The target is a DUF1993 domain-containing protein from a Myxococcales bacterium.

Target sequence: MSSLYDLTVPQLTKLLGNLVNWLDEATEYAATRKFNPDVLATAFLSPDQFNLTRQVQSACDNAKFMTSRVTGRTPPKHPDEEKTIAELKARVQSVIEYLNSFTEADFADADSRVVPLFFLPGKGMKARDYVMQFALPNFFFHLVSAYSILRHNGVQLGKYKFIGGLDLVDL

Starting minibinder: FYDEDDFMVEKARELIKKSTLEELLSYLKYSADWFEYALEYGAKIEAEVVGRIIKQILEKIEKQLKK

Predicted complex (target, then binder):
Amino acid sequence: MSSLYDLTVPQLTKLLGNLVNWLDEATEYAATRKFNPDVLATAFLSPDQFNLTRQVQSACDNAKFMTSRVTGRTPPKHPDEEKTIAELKARVQSVIEYLNSFTEADFADADSRVVPLFFLPGKGMKARDYVMQFALPNFFFHLVSAYSILRHNGVQLGKYKFIGGLDLVDL
Amino acid sequence: FYDEDDFMVEKARELIKKSTLEELLSYLKYSADWFEYALEYGAKIEAEVVGRIIKQILEKIEKQLKK
């Protein structure tokens, strides 16, 4: 069974790195098309779904709290005040820096922990179940939503940019 | 309300619906503590969801105390 470190830190770091690249591509796209990239910060797919700003904030917060709550580490503070693509990128980079600060030793007792749920008073989940059933799916929901908002608005993204690099071995 | 929040708010509603007054008072303290934590870390989205949950708890308490 893979450790909770292996399932979270390197995976979330890689995926958030992809998000940084997409935000850079959004900025380049806006420059090429001669519009303010920050217009994209308020774009959304449906009126009842989060805009790009909230999708990025939610993905970042999910990665940050997922690792913090299973280890007992204190996460950095990120007020939800971003208005620009550059500010959103800075949050993503801050969370990547936080994730990079973890060691495998920080996760030594993670499987013995119960994570309380902020939205279900008096209820919690075993840390592994929390990561696998809630936190990772929730992270991917927001990550895909951010990708889709950018792609819908013409940023030249695609599946290969969503997946990013692969660690290959010879057969 | 946003679709992304509905999962959490609906799960809370289900829990609150079946709760006793004693449980509701405990849940109110738990949610108030979490609200304070969310404000400390600038987690506005968590604070908004918790605020909606606090309101549901208070509405249920009011119904149970209704004359």

Every structure and binding outcome here comes from computation, not measurement.

## Design 1

We modify the binder through phenylalanine 1 to tyrosine, phenylalanine 7 to isoleucine, isoleucine 45 to valine and glutamate 46 to arginine, and its predicted affinity falls. Binder Glu46 forms a salt bridge with target Arg69, whereas arginine puts two positive charges together. Binder Ile7 also loses the ring's packing against target Phe119 and Phe134. Either could be costly, so we keep the starting design as the current lead.

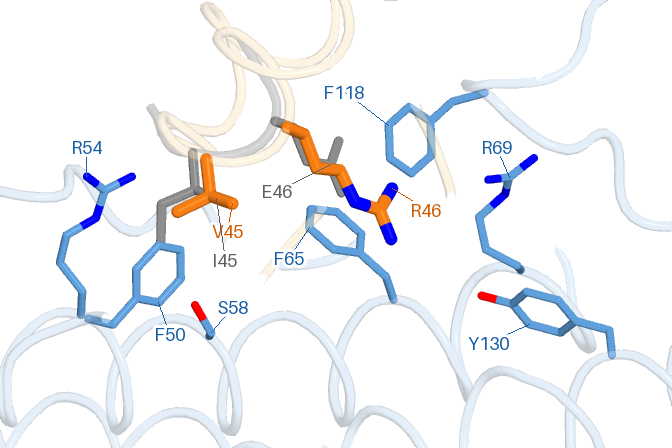
Isoleucine 45 to valine and glutamate 46 to arginine near target Phe50, Arg69 and Phe118, with old side chains gray, new ones orange and target residues blue. Each close-up shows one of several predicted models, with close polar atoms joined by dashes; only those that persist from model to model count as bonds in the text.

## Design 2

Compared with the current lead, the binder carrying tyrosine 2 to alanine, tyrosine 41 to leucine, isoleucine 45 to valine and isoleucine 53 to tyrosine shows a loss of predicted affinity. Binder Tyr2 covers target Asp48, Gln49, Phe50 and Arg54, but alanine reaches only Phe50. At binder position 41, leucine gives up target Lys77 and His78 while finding Phe65. Smaller side chains may leave too much uncovered.

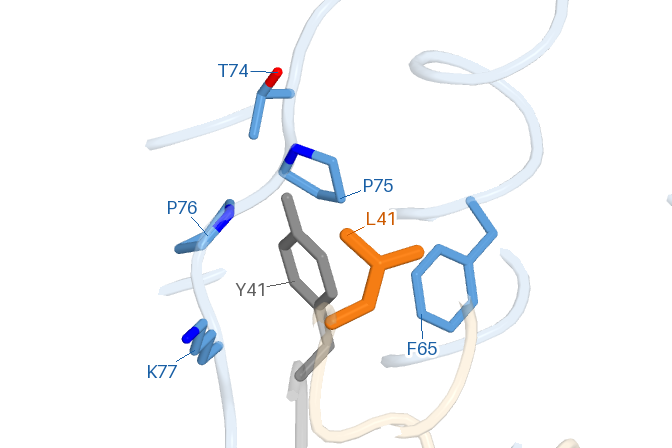
Tyrosine 41 to leucine, with target Phe65, Pro75 and Lys77.

## Design 3

Glutamate 40 to aspartate and isoleucine 45 to tyrosine, placed in the current lead, shift predicted binding favorably. The local contacts don't explain why. In this model, binder Asp40 meets target Lys77 through a backbone hydrogen bond instead of a salt bridge, and binder Tyr45 only grazes the target. Perhaps the benefit lies elsewhere, as binder Asp3 now hydrogen-bonds to target Gln49 and binder Met8 reaches target Phe134. We carry both substitutions forward.

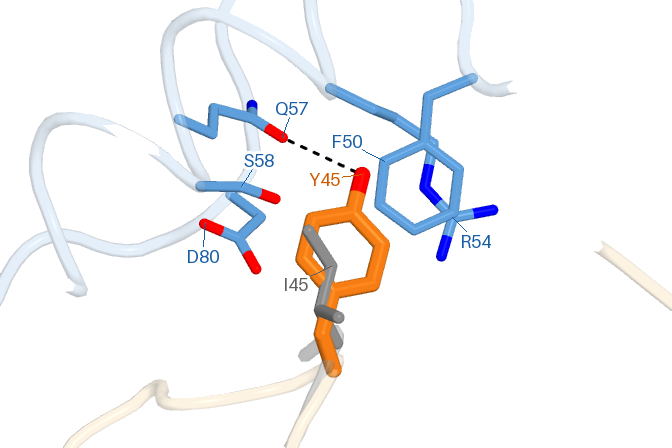
Isoleucine 45 to tyrosine, with target Arg54, Ser58 and Asp80.

## Design 4

With tyrosine 2 to phenylalanine and tyrosine 41 to methionine, predicted affinity comes out about even with the current lead. Binder Phe2 still lies against target Asp48, Gln49 and Phe50, suggesting that the hydroxyl is dispensable. Flexible, nonpolar methionine keeps the packing on target Pro75 and Lys77, though it loses Thr74. The lead stays as it is.

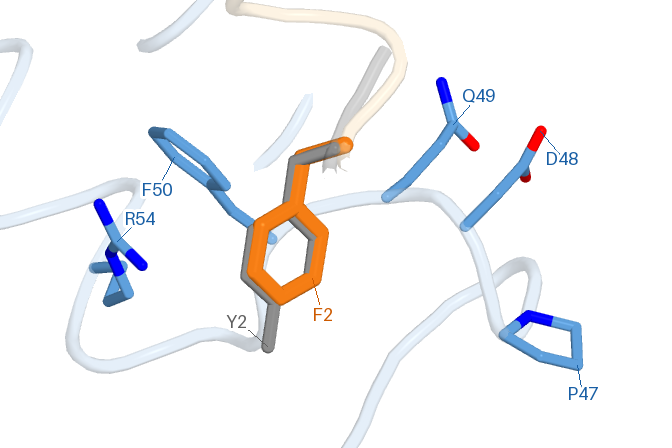
Tyrosine 2 to phenylalanine, with target Asp48, Gln49 and Phe50.

## Design 5

Now take tyrosine 2 to leucine, lysine 11 to glycine, serine 31 to aspartate and glutamate 46 to phenylalanine. The direction of predicted binding is downward. Binder Leu2 retains only target Asp48, and binder Gly11 has no side chain to lay on target Leu120. Binder Phe46 still packs against target Phe118 but cannot pair with Arg69. We can't separate these costs.

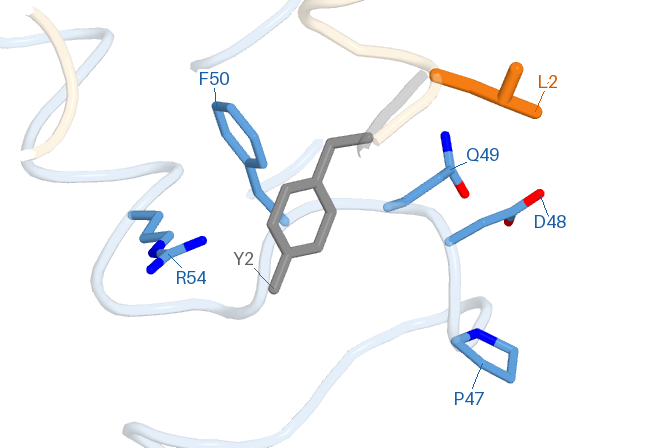
Tyrosine 2 to leucine, with target Asp48, Gln49 and Phe50.

## Design 6

Through phenylalanine 7 to lysine, glycine 42 to proline, lysine 44 to isoleucine and isoleucine 53 to glutamine, the binder's predicted affinity falls sharply. Charged lysine is a poor match for target Phe119 and Phe134, and binder position 7 loses its hold on them. Binder Ile44 hardly reaches target Asp80. Binder Pro42 gains packing on target His78 and Pro79, and binder Gln53 hydrogen-bonds to the backbone of target Phe119, apparently without making up the difference.

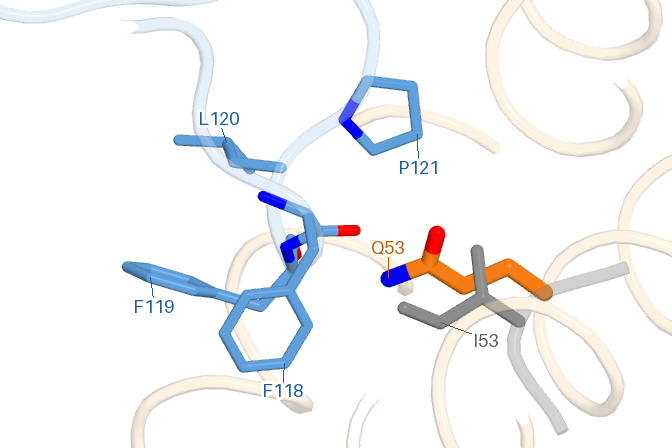
Isoleucine 53 to glutamine, with target Phe118 through Pro121.

## Design 7

The binder carrying glutamate 4 to proline and methionine 8 to tyrosine loses predicted affinity relative to the current lead. Binder Glu4, in the first helix, packs against target Gln49, Phe50, Phe141 and His142, and hydrogen-bonds to Gln55 and the Phe50 backbone. Proline has no polar side chain and touches only target Asp48. Binder Tyr8 keeps methionine's packing and adds a hydrogen bond to target Asn138, so proline is the likelier cause.

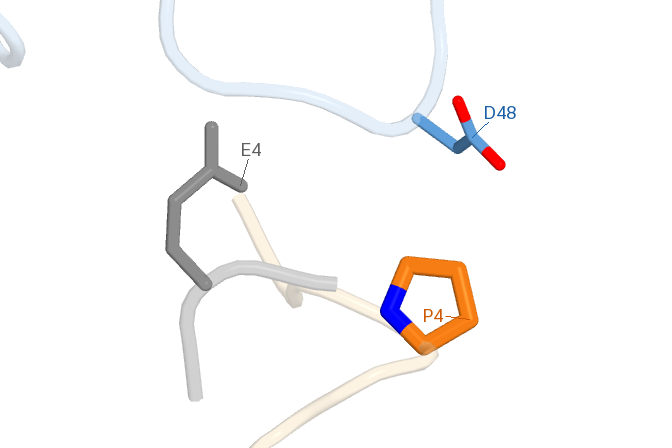
Glutamate 4 to proline near target Asp48, with the old binder laid onto the new pose.

## Design 8

Placing tyrosine 2 to phenylalanine, aspartate 3 to glutamate, alanine 12 to glycine and tyrosine 41 to methionine in the current lead moves predicted binding in a favorable direction. The tyrosine substitutions were neutral together in design 4, which points to the other two, or to the combination. The longer binder Glu3 keeps aspartate's hydrogen bonds to target Asp48 and Gln49 and adds packing on Gln49. Binder position 12 only skims the target either way. All four enter the lead.

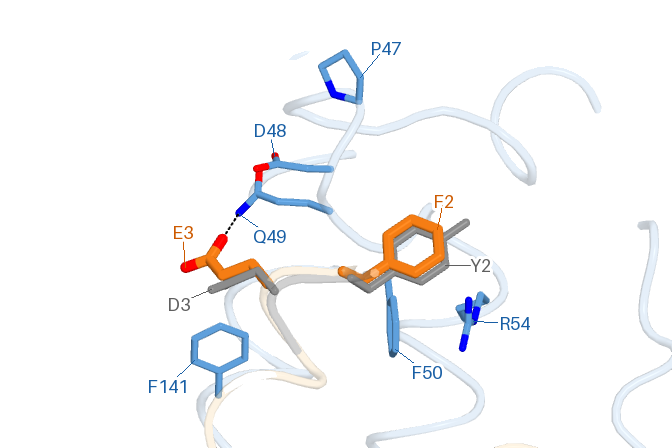
Tyrosine 2 to phenylalanine and aspartate 3 to glutamate, with target Asp48, Gln49 and Phe50.

## Design 9

Set against the current lead, the variant with phenylalanine 7 to leucine, glycine 42 to tyrosine, lysine 44 to alanine and glutamate 46 to isoleucine comes out far behind in predicted affinity. It has no reliable modelled placement, so we can't read new contacts. It removes the ring facing target Phe119 and Phe134 and the charge facing Arg69, and puts bulk into a binder loop. Any of these might contribute.

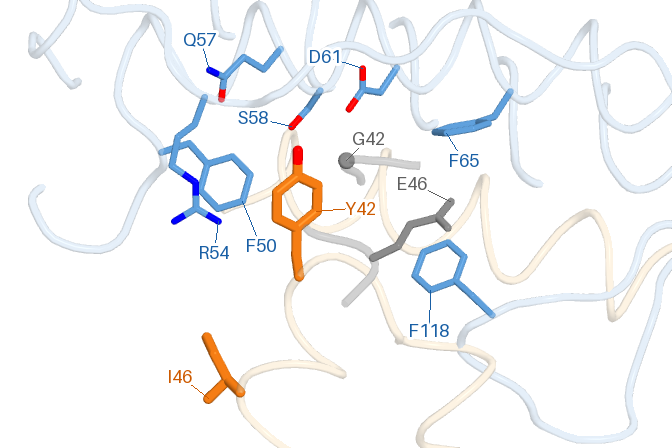
Glycine 42 to tyrosine and glutamate 46 to isoleucine, laid onto the earlier design's pose, with target Arg54, Phe65 and Phe118.

## Design 10

For tyrosine 27 to tryptophan with glutamate 46 to alanine, predicted binding heads downward. In the binder's second helix, the larger ring rests on target Pro121 just as tyrosine does. In the third helix, alanine loses the salt bridge to target Arg69 and most contact with Phe118, making it the more plausible source of the loss.

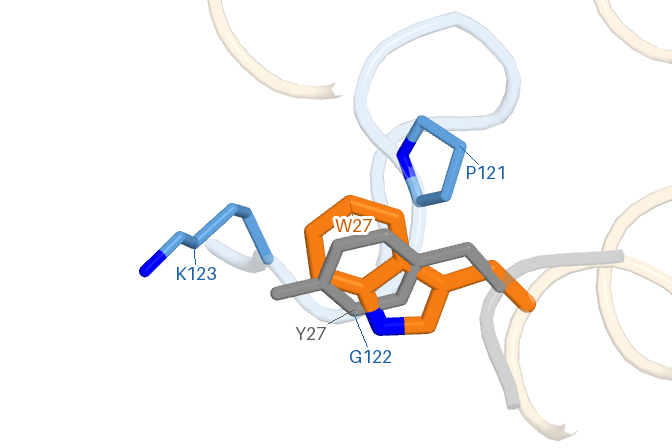
Tyrosine 27 to tryptophan, with target Pro121, Gly122 and Lys123.

## Design 11

We change methionine 8 to tyrosine and tyrosine 45 to asparagine, and predicted affinity rises. Binder Tyr8 keeps the packing among target Phe118, Phe119 and Phe134, while its hydroxyl offers a hydrogen bond to Asn138. Where binder Tyr45 made little contact, asparagine packs against target Arg54 and Asp80 and hydrogen-bonds to Gln57 and Asp80. A small amide seems well suited to this polar pocket. We can't divide the credit, and both go into the lead.

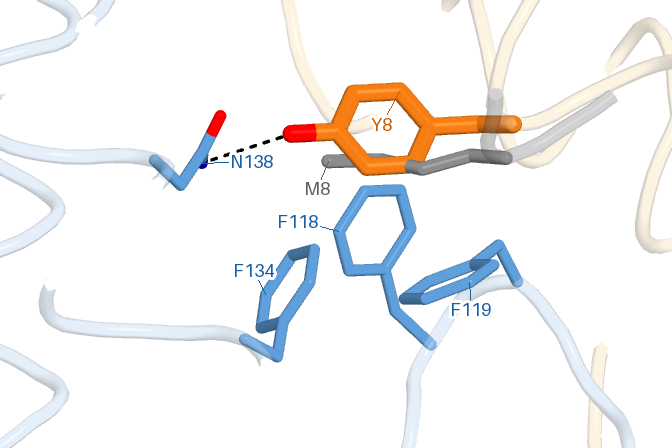
Methionine 8 to tyrosine, with target Phe118, Phe119, Phe134 and Asn138.

## Design 12

Compared with the current lead, the binder with glutamate 4 to proline and aspartate 5 to leucine shows a large loss of predicted affinity. Binder Pro4 keeps only packing on target Phe50, without glutamate's hydrogen bonds. Binder Leu5 trades target Phe50 and a salt bridge with Arg54 for Phe118 and Phe134. That new hydrophobic contact appears not to replace the polar anchoring.

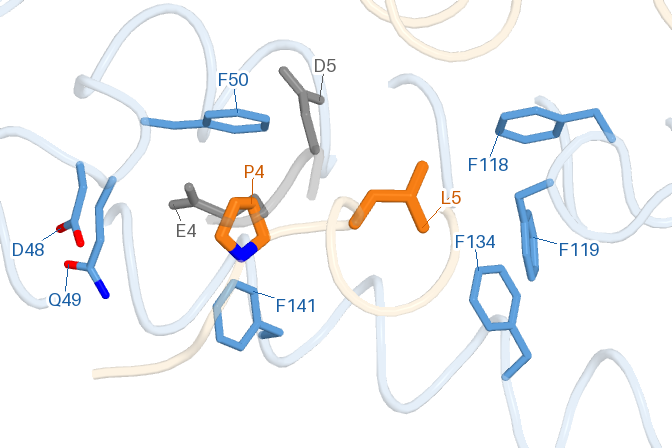
Glutamate 4 to proline and aspartate 5 to leucine, with target Phe50, Phe118 and Phe134.

## Design 13

Phenylalanine 2 to leucine, glutamate 3 to methionine, aspartate 5 to glutamate and tyrosine 8 to phenylalanine together shift predicted binding unfavorably. Binder Leu2 and Met3 both let go of target Gln49. Binder Glu5 keeps its charge yet loses the salt bridge to target Arg54, so length may matter. Binder Phe8 packs as before but has no hydroxyl for target Asn138. Several modest losses may be adding up.

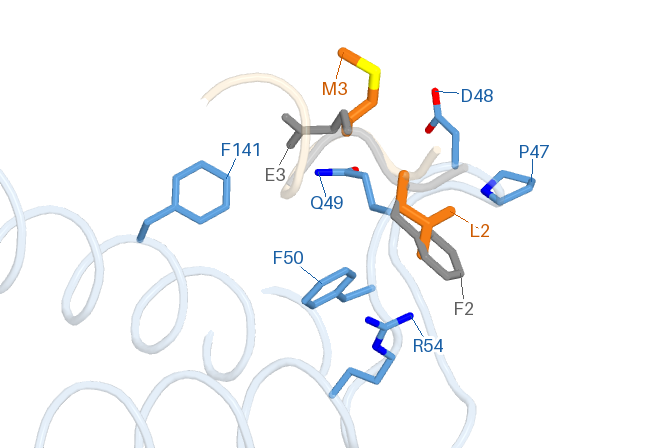
Phenylalanine 2 to leucine and glutamate 3 to methionine, with target Asp48, Gln49 and Phe50.

## Design 14

With glutamate 4 to proline and tyrosine 27 to methionine, predicted affinity comes out far behind the current lead. Binder Met27 keeps target Pro121 and loses Gly122, a small change. Binder Pro4, however, sheds all of glutamate's contacts and touches only target Asp48, which binder Phe2 and Glu3 no longer hold as before. The disturbance seems to spread along the binder's N-terminus.

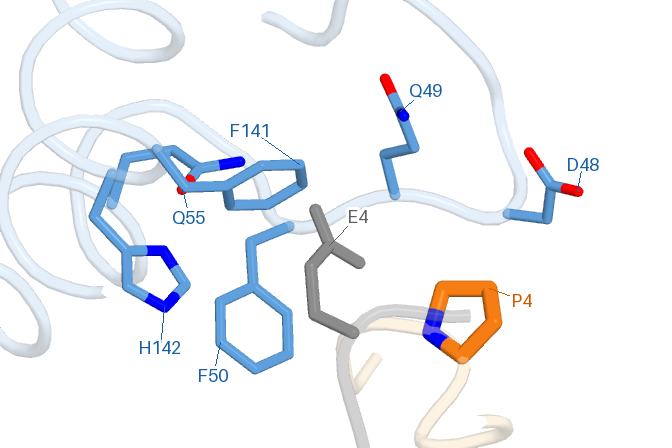
Glutamate 4 to proline, with target Asp48, Phe50, Gln55 and His142.

## Design 15

Next come glutamate 4 to proline and valine 50 to threonine. The predicted direction for binding is steeply downward. Binder Thr50, shaped much like valine, still packs on target Phe118. Binder Pro4 touches target Phe50 and His142 but again lacks glutamate's hydrogen bonds. Proline here has now accompanied a loss with four different partners, which strongly implicates it.

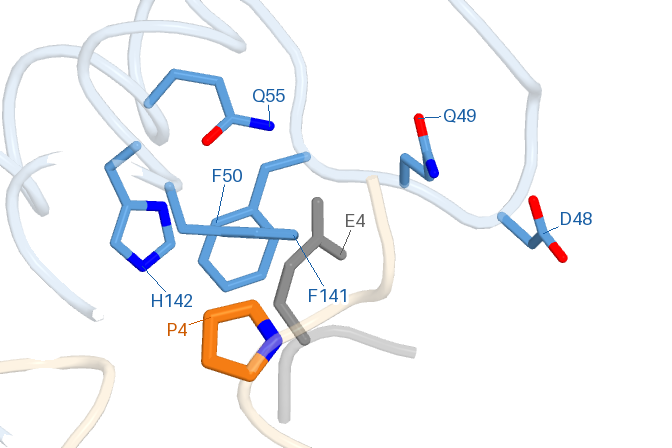
Glutamate 4 to proline, with target Phe50, Gln55, Phe141 and His142.

## Design 16

We modify the binder through tyrosine 27 to methionine and lysine 44 to serine, and its predicted affinity holds about steady. Binder Met27 still covers target Pro121. Binder Ser44 gives up lysine's salt bridge to target Glu81 but adds a hydrogen bond to Asp80, perhaps a fair exchange. This also suggests that methionine was not the main problem in design 14. We keep the current lead.

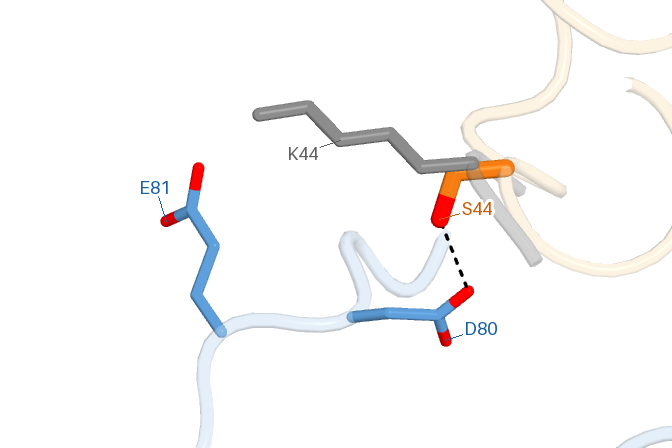
Lysine 44 to serine, with target Asp80 and Glu81.

## Design 17

The binder carrying leucine 15 to arginine and glutamate 46 to leucine shows a steep loss of predicted affinity against the current lead. Binder Leu15 packs on target Leu120, Pro121 and Lys123, whereas arginine, perhaps ill suited to a largely nonpolar patch beside a lysine, finds no stable contact. Binder Leu46 keeps target Phe118. The N-terminus also rearranges, with binder Phe2 leaving target Asp48, Gln49 and Phe50.

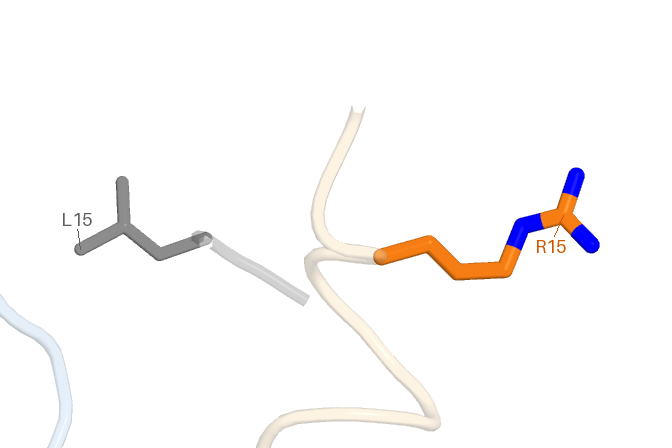
Leucine 15 to arginine, with the old binder laid onto the new pose and no target residue near enough to draw.

## What the predictions favor

The best overall is design 11, which combines the substitutions of designs 3, 8 and 11. It has a confidently modelled interface and is predicted to bind far better than the start.

Final sequence: FFEEDDFYVEKGRELIKKSTLEELLSYLKYSADWFEYALDMGAKNEAEVVGRIIKQILEKIEKQLKK

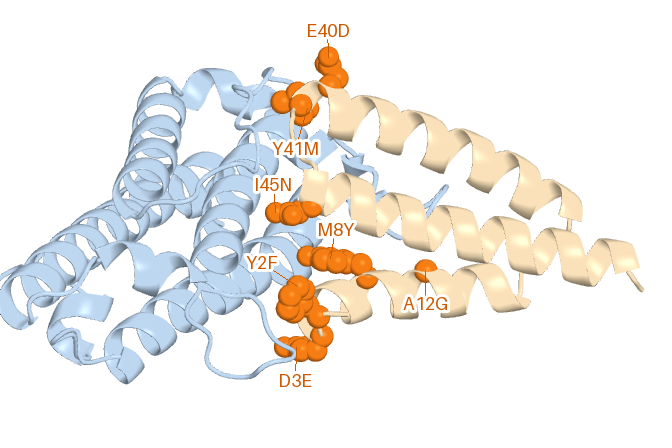
The final complex, with the target pale blue, the binder pale orange and side chains that differ from the start as orange spheres.

Since substitutions always came in groups, our reading of each position is an inference. At the binder's N-terminus, the predictions favor an aromatic ring at position 2 against target Asp48, Gln49 and Phe50, followed by acidic residues: Glu3 for target Gln49, Glu4 for target Gln55 and the Phe50 backbone, and Asp5 for target Arg54.

The target's Phe118, Phe119 and Phe134 favor aromatic partners, binder Phe7 and Tyr8, with the tyrosine also reaching target Asn138. Binder Leu15, Tyr30, Trp34, Val49 and Ile53 extend the packing along target Pro116 to Lys123. Around target Gln57 and Asp80, the predictions favor a compact polar residue, binder Asn45. They also favor keeping binder Glu46 beside target Phe118, although its salt bridge to Arg69 is absent from the final model and cannot be the whole explanation.

Binder positions 27 and 41 appear to tolerate methionine, and position 44 serine. The changes to avoid, on these predictions, are proline at binder position 4, loss of the ring at 2 or 7, arginine at 15, and a positive or nonpolar replacement at 46.